# Side-chain substitutions in a minibinder against a DUF2147 protein

The starting design is a 64-residue minibinder with three helices and an acidic N-terminal tail. It rests mainly through its first two helices on a DUF2147 domain-containing protein from Myxococcia, whose sequence here may represent a single domain.

Target sequence: MLGVWPADAAPSSSLVGAYTCALASGEVNYPALACKIIKRKAKDGSGRTLWFEKSAGSQRIRGWVAPQEHGFDVDGEFYCPRGACSEKIQVRFVPLDGGFRGRLEHSQGGTITIDLRRK

Starting binder: NEEDEDEEVDFEEFERIAYQMVQALKKGKMSVRMLRFMASFFPNDKQRREAEEKLDAVEKELKR

Co-folded model of the target and the binder:
Amino acid sequence: MLGVWPADAAPSSSLVGAYTCALASGEVNYPALACKIIKRKAKDGSGRTLWFEKSAGSQRIRGWVAPQEHGFDVDGEFYCPRGACSEKIQVRFVPLDGGFRGRLEHSQGGTITIDLRRK
Amino acid sequence: NEEDEDEEVDFEEFERIAYQMVQALKKGKMSVRMLRFMASFFPNDKQRREAEEKLDAVEKELKR
């Protein structure tokens, strides 16, 4: 009997869904923005199938999800309000209280904390 | 078409967040540049502009 499972990477579909994202930097806290992870095929041949989005008004954060042993990474972009520019970002989300906590470094926004909770 | 977006933070949360921003600017805890960046997370452009108008008013008051 072979009861051994992979030591890393949860099934990618287990991450798919809608999340409440709480976002904070410095003294400012947004407690209930909307985020989601969806299935999407990468066209660059990398084999990535999970896509993260924080979509709202004129401001977006979007990127590819890479499952990890302890959560997941997002490799993506932070877009300017009208989409005329973007900054590459990397966020490592770790499990916390039934959801995930990530931190990103932004050249204008400093250290930004993002807490994801399933809706 | 448009059903997958939250159009705004509710009024009480907007007032709380805008207050945080104004106080952070007045107390010198955050720069106006950083606060404009943080305002960009409002899901609604109208809310973002309202917050930025409040920040502009405070910045003008601080400059003389």

Binder Ile17 and Met21, in helix 1, lie against the target strand bearing Val28 and Tyr30. From helix 2, binder Phe37 and Phe41 cover a largely hydrophobic patch formed by target Leu23, Ile61, Phe78, His106 and Ile112. Binder Ser40, Pro43 and Asp45 meet the target loop from Gly57 to Gln59.

All structures and binding effects described here are predictions, however plausible, and none has been measured. Each round is compared with the parent sequence, meaning the best design up to that point.

## 1. Met38→Gln and Asp45→Glu

Computed binding goes down with Met38→Gln and Asp45→Glu, and both are dropped. In the parent, binder Met38 in helix 2 contacts target Ser25, Val28 and Tyr30, while binder Asp45 in helix 3 hydrogen-bonds to target Ser58. The variant cannot be placed reliably, so its contacts are unknown. A polar amide may suit the partly nonpolar surroundings of position 38 poorly.

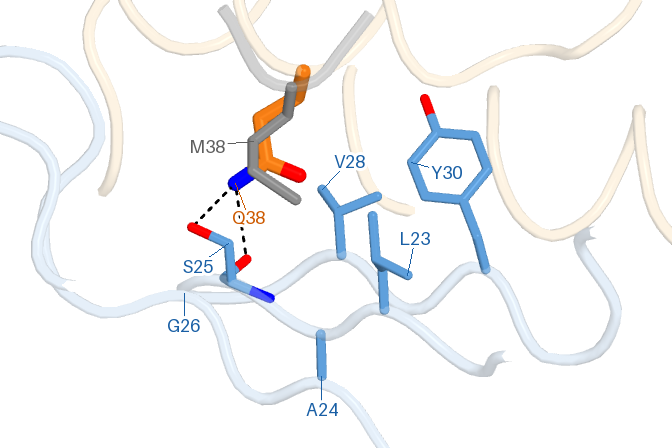
Met38→Gln near target Ser25, Val28 and Tyr30, with the old side chain gray, the new one orange and target residues blue. The close-ups each come from a single predicted structure, whose polar contacts are dashed; the text counts only contacts that most of the models share.

## 2. Met21→Ile and Phe41→Tyr

Met21→Ile with Phe41→Tyr is computed to be strongly unfavorable, and the parent sequence stays. Binder Met21 normally touches target Val28 and Tyr30, and binder Phe41 sits among target Leu23, Tyr30, Ile61, Phe78 and Ile112. No dependable complex emerges. Burying a hydroxyl in that hydrophobic patch could be costly, as could branching at position 21.

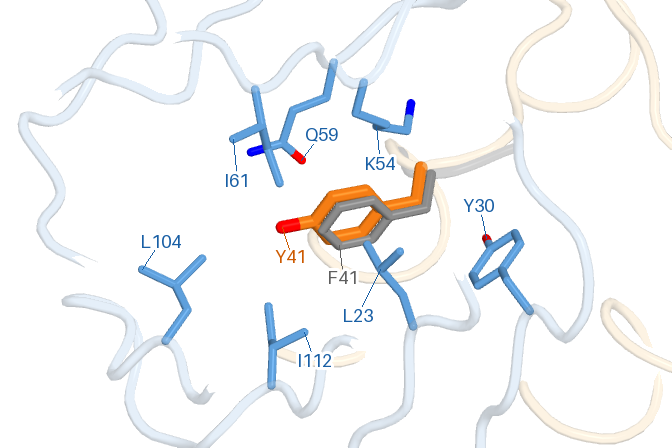
Phe41→Tyr among target Leu23, Tyr30, Ile61 and Ile112.

## 3. Asn44→Glu

With Asn44→Glu, computed binding goes up, and the variant becomes the parent sequence. Neither residue makes a lasting target contact from this loop after helix 2. Elsewhere, binder Glu8 gains contact with target Leu33 and Ala34, while binder Met21 loses target Tyr30 and binder Pro43 loses target Ala56. Any benefit appears indirect.

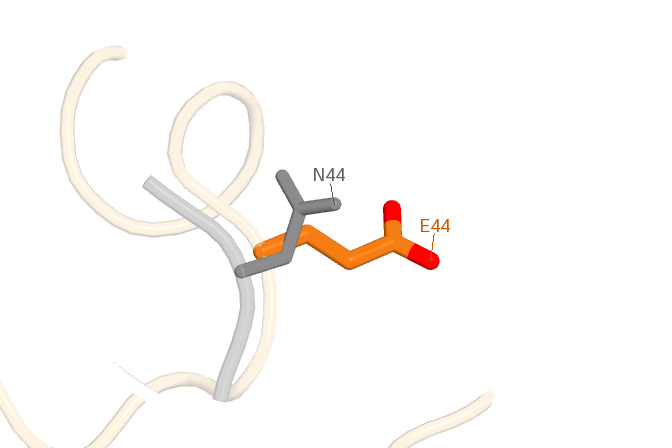
Asn44→Glu, with no target residue close enough to draw.

## 4. Ile17→Val

Ile17→Val sends computed binding sharply down and is discarded. Binder Ile17 leans on target Tyr30, and the valine variant has no trustworthy placement. Valine is only one carbon smaller, which suggests that this site needs the full reach of isoleucine.

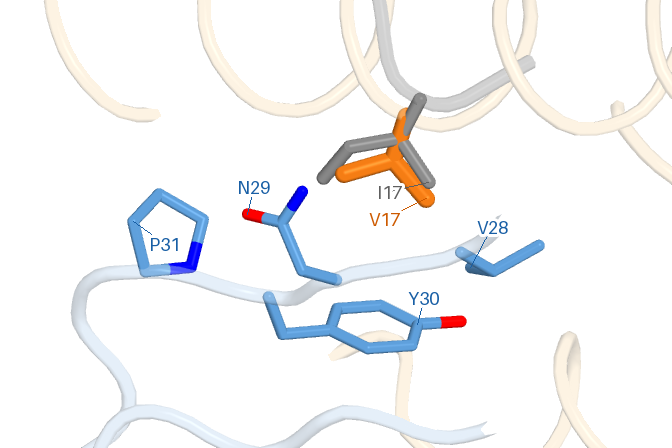
Ile17→Val beside target Asn29, Tyr30 and Pro31.

## 5. Met21→Ile and Lys29→Arg

The variant carrying Met21→Ile and Lys29→Arg is far inferior by the score and is set aside. Binder Ile21 still touches target Val28, and binder Arg29, in the loop after helix 1, adds a salt bridge to target Glu27. However, binder Ala24 loses target Glu27, and binder Glu8 and Ser40 lose hydrogen bonds to the target backbone. Met21→Ile is shared with round 2, making it a suspect, although it is never tested alone.

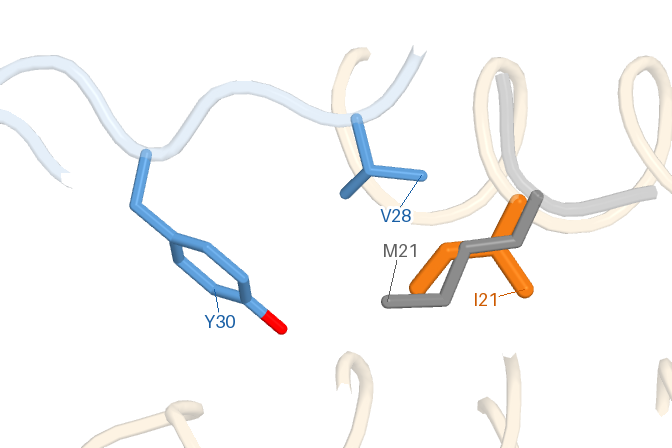
Met21→Ile next to target Val28 and Tyr30.

## 6. Phe37→Trp and Ser40→Glu

Phe37→Trp and Ser40→Glu leave computed binding about level, so neither is kept. Binder Trp37 retains the phenylalanine's contacts and adds hydrogen bonds to target Gln59 and Gln108. Binder Glu40 trades a side-chain hydrogen bond with target Gln59 for one with Ser58 and forms a salt bridge with target Arg82. Meanwhile, binder Glu8 releases target Leu33 and Ala34. The added polar contacts bring no net predicted gain.

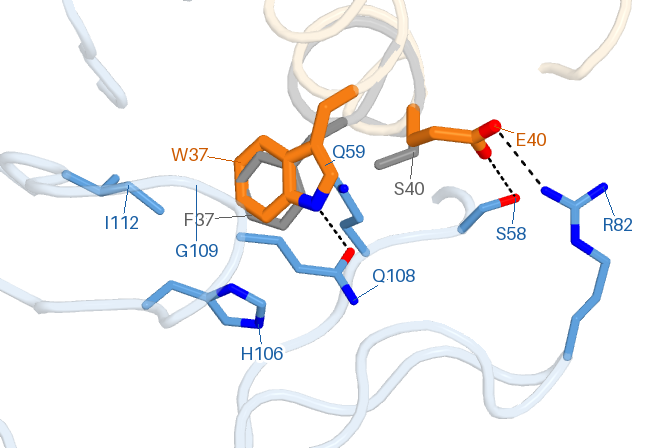
Phe37→Trp and Ser40→Glu with target Ser58, Gln59, Arg82, His106 and Gln108.

## 7. Phe37→Tyr and Phe42→His

Computed binding falls steeply with Phe37→Tyr and Phe42→His, and the parent is retained. Binder Tyr37 keeps target Phe78, His106 and Ile112 but loses Gln108 and Gly109. Binder His42, just past helix 2, still touches target Tyr30 and now hydrogen-bonds to it. Both rings become more polar, and the cost of shedding their water may outweigh the new bond.

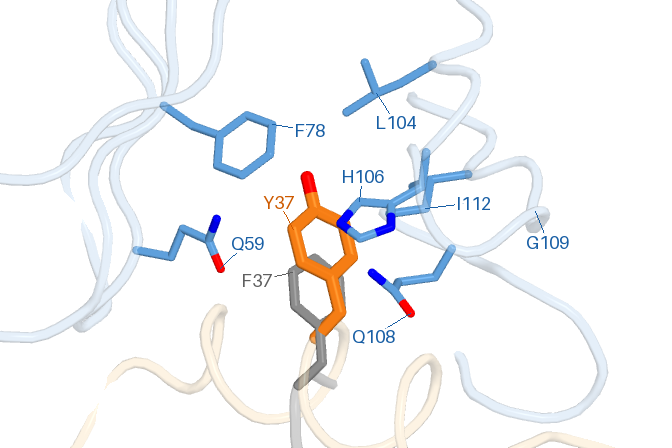
Phe37→Tyr near target Phe78, His106, Gln108 and Ile112.

## 8. Glu8→Gln

Glu8→Gln is computed to be roughly neutral and is not adopted. In the binder's tail, glutamine reproduces the glutamate's contacts with target Leu33 and Ala34, including the hydrogen bond to the Ala34 backbone. The negative charge therefore seems dispensable.

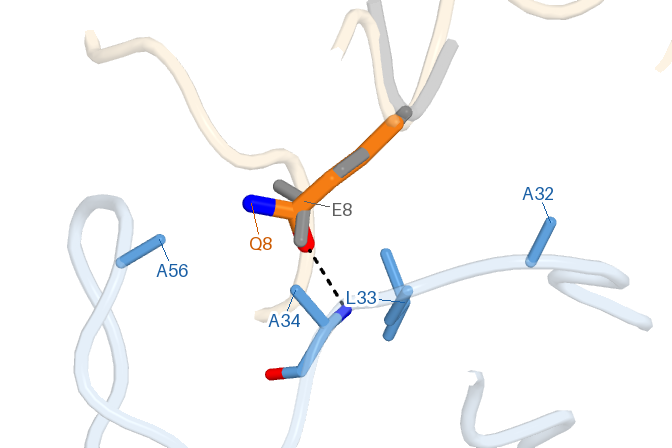
Glu8→Gln beside target Leu33 and Ala34.

## 9. Met34→Phe and Arg48→Lys

Met34→Phe with Arg48→Lys is computed to be favorable, and both enter the parent sequence. Binder Met34 in helix 2 only grazes the target, whereas Phe34 settles against target Ser25, His106, Gln108, Gly110 and Ile112. The broad ring plausibly fills unused space. In helix 3, binder Arg48 lies near the like-charged target Arg82, while Lys48 instead brushes target Ser58, perhaps easing repulsion. Either substitution could contribute. In the tail, binder Glu7 takes over the contacts of Glu8.

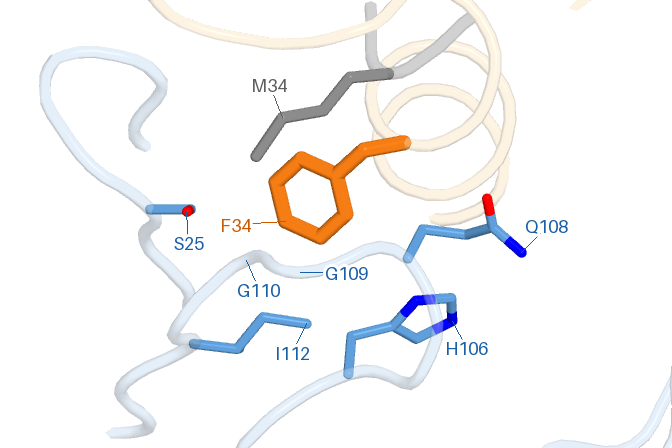
Met34→Phe against target Ser25, His106, Gln108, Gly110 and Ile112.

## 10. Glu2→Asp

Computed binding is essentially unchanged by Glu2→Asp, which is left behind. This tail position has no persistent target contact with either side chain, and its charge is conserved.

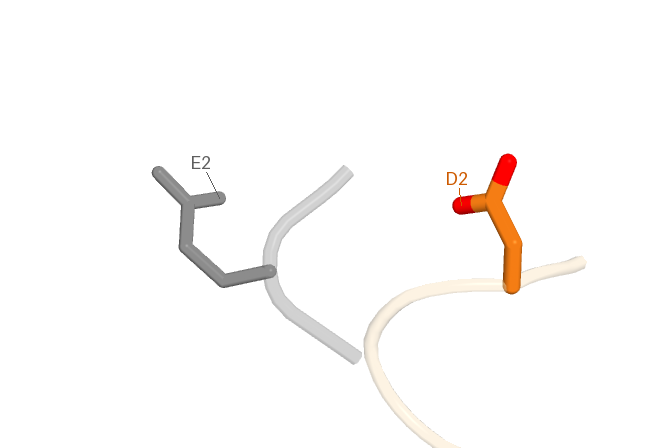
Glu2→Asp, with the old binder laid onto the new pose and no target residue close enough to draw.

## 11. Val9→Met and Ser40→Gly

Val9→Met and Ser40→Gly together score about the same as the parent, which stays in place. Binder Met9 reaches from the tail just far enough to skim target Tyr30. Binder Gly40 gives up the serine's hydrogen bond to target Gln59 but pairs backbone to backbone with target Ser58 and Gln59. Polar contacts appear elsewhere, while binder Met38 loses target Ile112, so gains and losses may cancel.

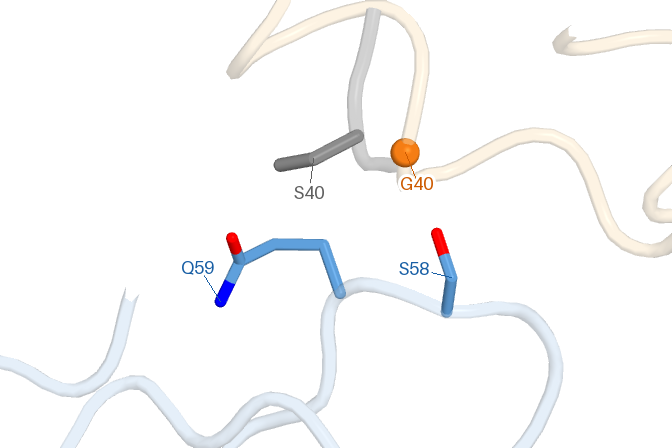
Ser40→Gly beside target Ser58 and Gln59.

## 12. Phe34→Met and Asp56→Glu

Phe34→Met with Asp56→Glu is computed to be highly unfavorable, and both are rejected. Back as methionine, binder residue 34 loses target His106 and Ile112 and meets its remaining neighbors only lightly. Binder position 56, in helix 3, has no stable target contact in either form. Loss of the ring is the likelier cause, consistent with round 9, though again two substitutions act together.

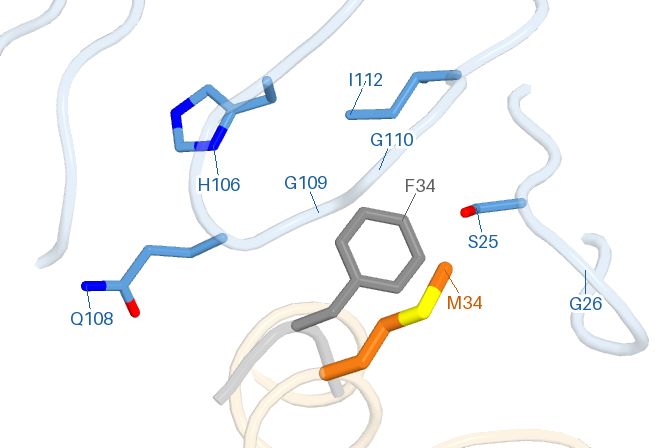
Phe34→Met near target Ser25, His106, Gln108 and Ile112.

## 13. Gln20→Asn and Ala39→Ile

A large drop in computed binding follows Gln20→Asn and Ala39→Ile, so the parent stands. In helix 1, the shorter binder Asn20 hydrogen-bonds to the backbone of target Glu27 but no longer reaches target Val28. In helix 2, binder Ile39 makes only marginal contact with target Tyr30, as alanine does. Its branched bulk may disturb the binder's own packing, which these contacts cannot establish.

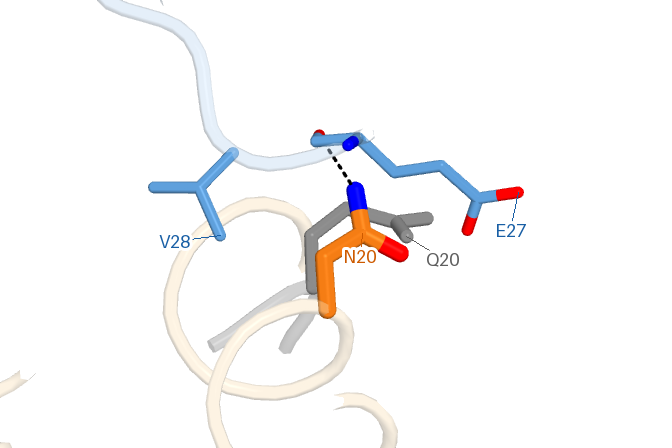
Gln20→Asn next to target Glu27 and Val28.

## 14. Glu5→Ile and Glu7→Pro

Glu5→Ile and Glu7→Pro make little difference to computed binding and are not carried forward. Binder Ile5 brushes target Ala34 and Ala56 instead of Lys119. Binder Pro7 rests on target Ala32 and Leu33, and the hydrogen bond to the target Ala34 backbone passes to binder Asp6. The tail seems able to rearrange, with neighbors standing in for one another.

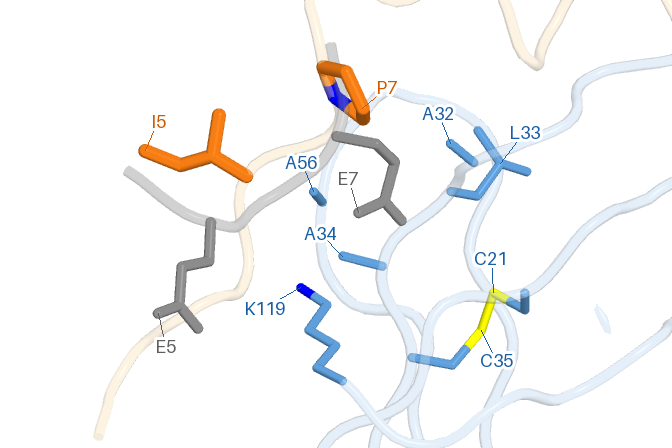
Glu5→Ile and Glu7→Pro near target Ala32, Leu33, Ala34, Ala56 and Lys119.

## 15. Glu3→Asp and Ser40→Gly

The combination of Glu3→Asp and Ser40→Gly is superior by the score and becomes the parent sequence. Binder residue 3 makes no sustained target contact before or after. Binder Gly40 again replaces side-chain contact with backbone hydrogen bonds to target Ser58 and Gln59, and binder Lys48 bonds to target Ser58, while binder Glu7 disengages. Glycine may let the end of helix 2 fit this loop more closely. It brings no predicted gain alongside Val9→Met in round 11, however, so it cannot take sole credit.

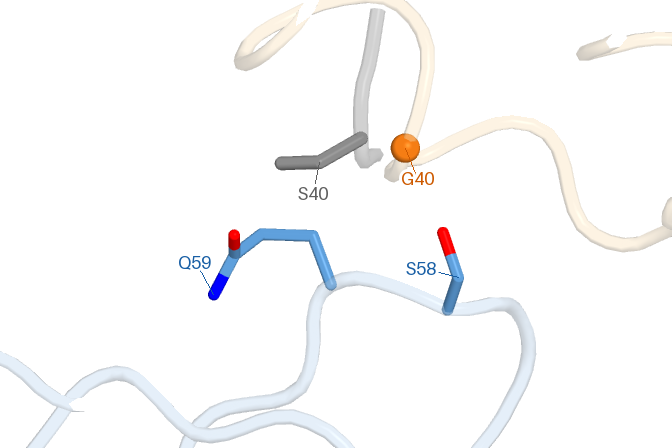
Ser40→Gly at the target loop residues Ser58 and Gln59.

## 16. Arg33→Glu and Phe42→Met

Arg33→Glu and Phe42→Met lower computed binding, and neither is retained. In helix 2, binder Glu33 still touches target Gln108 but lacks the arginine's hydrogen bond. Binder Met42 keeps contact with target Tyr30 without an aromatic ring. Binder Gly40 and Lys48 also lose their bonds to target Ser58, suggesting a looser fit along that loop.

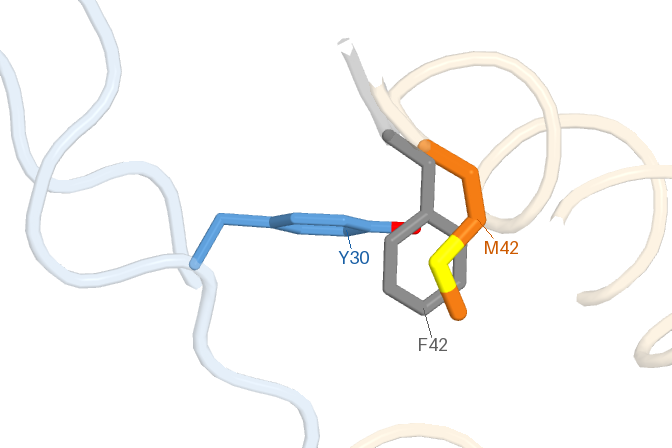
Phe42→Met against target Tyr30.

## 17. Ile17→His and Met38→Leu

With Ile17→His and Met38→Leu, the design is markedly inferior by the score, and the parent is kept. Binder His17 stays on target Tyr30 but exchanges packing against target Asn29 for a hydrogen bond to its backbone. Binder Leu38 touches target Val28 and loses Leu23. A polar ring may replace isoleucine poorly, and leucine may lack methionine's reach, but the effects cannot be separated.

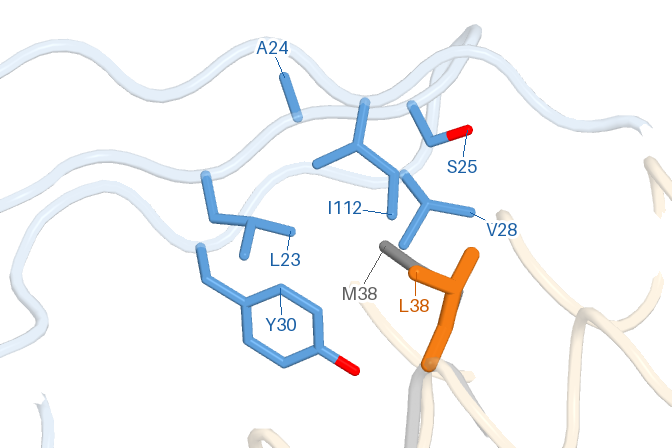
Met38→Leu among target Leu23, Ser25, Val28 and Tyr30.

## 18. Ile17→Ser

Ile17→Ser is computed to be very unfavorable and is dropped. Binder Ser17 hydrogen-bonds to the backbone of target Asn29 but gives up packing against target Asn29 and Tyr30. Together with the valine and histidine variants, this points to a need for a sufficiently large aliphatic side chain.

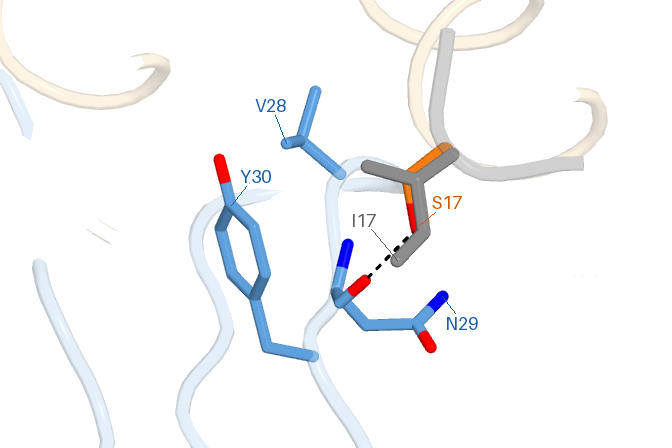
Ile17→Ser beside target Val28, Asn29 and Tyr30.

## 19. Ala39→Tyr

Computed binding goes far down with Ala39→Tyr, leaving the parent unchanged. Binder Ala39 only just meets target Tyr30, and the tyrosine variant yields no reliable binding mode. Since the Ile39 variant also fares poorly, there may be little room for bulk here.

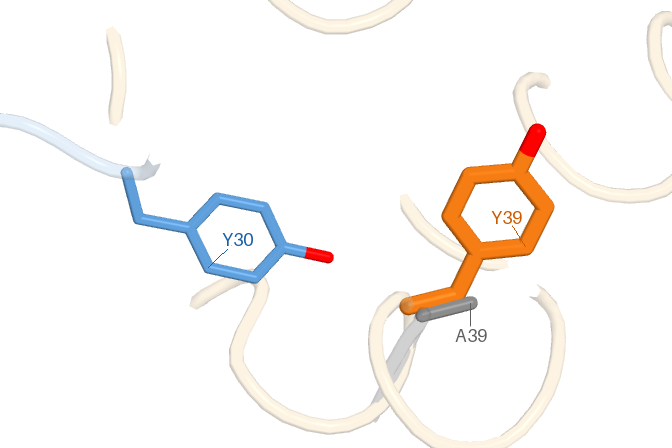
Ala39→Tyr near target Tyr30.

## The best design and what the target favors

The best design comes from round 15 and carries Glu3→Asp, Met34→Phe, Ser40→Gly, Asn44→Glu and Arg48→Lys. Its computed binding is far above that of the starting design, and its interface is predicted with confidence.

Final binder: NEDDEDEEVDFEEFERIAYQMVQALKKGKMSVRFLRFMAGFFPEDKQKREAEEKLDAVEKELKR

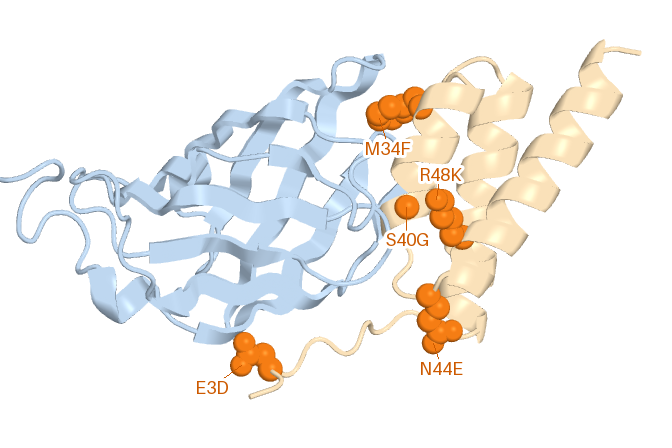
The final complex, with the target pale blue, the binder pale orange and side chains that differ from the start as orange spheres.

The predictions favor a hydrophobic center built on helix 2. Binder Phe34, Phe37 and Phe41, with the flexible Met38, cover target Leu23, Ser25, Ile61, Phe78, His106 and Ile112. Tryptophan appears tolerated at position 37, whereas variants with tyrosine at 37 or 41 fare badly, each with a second substitution. Along target Val28 to Tyr30, the preferred binder residues are Ile17, Met21 and Phe42, with the longer amide of Gln20 and a small Ala39.

At the rim, the predictions favor binder Arg33 bonding to target Gln108, and binder Gly40 and Lys48 meeting target Ser58 and Gln59. Binder Glu44 is favored without an evident contact, and the tail is comparatively permissive. The changes to avoid are shrinking position 17, enlarging position 39, and trading nonpolar packing for an added hydrogen bond or salt bridge.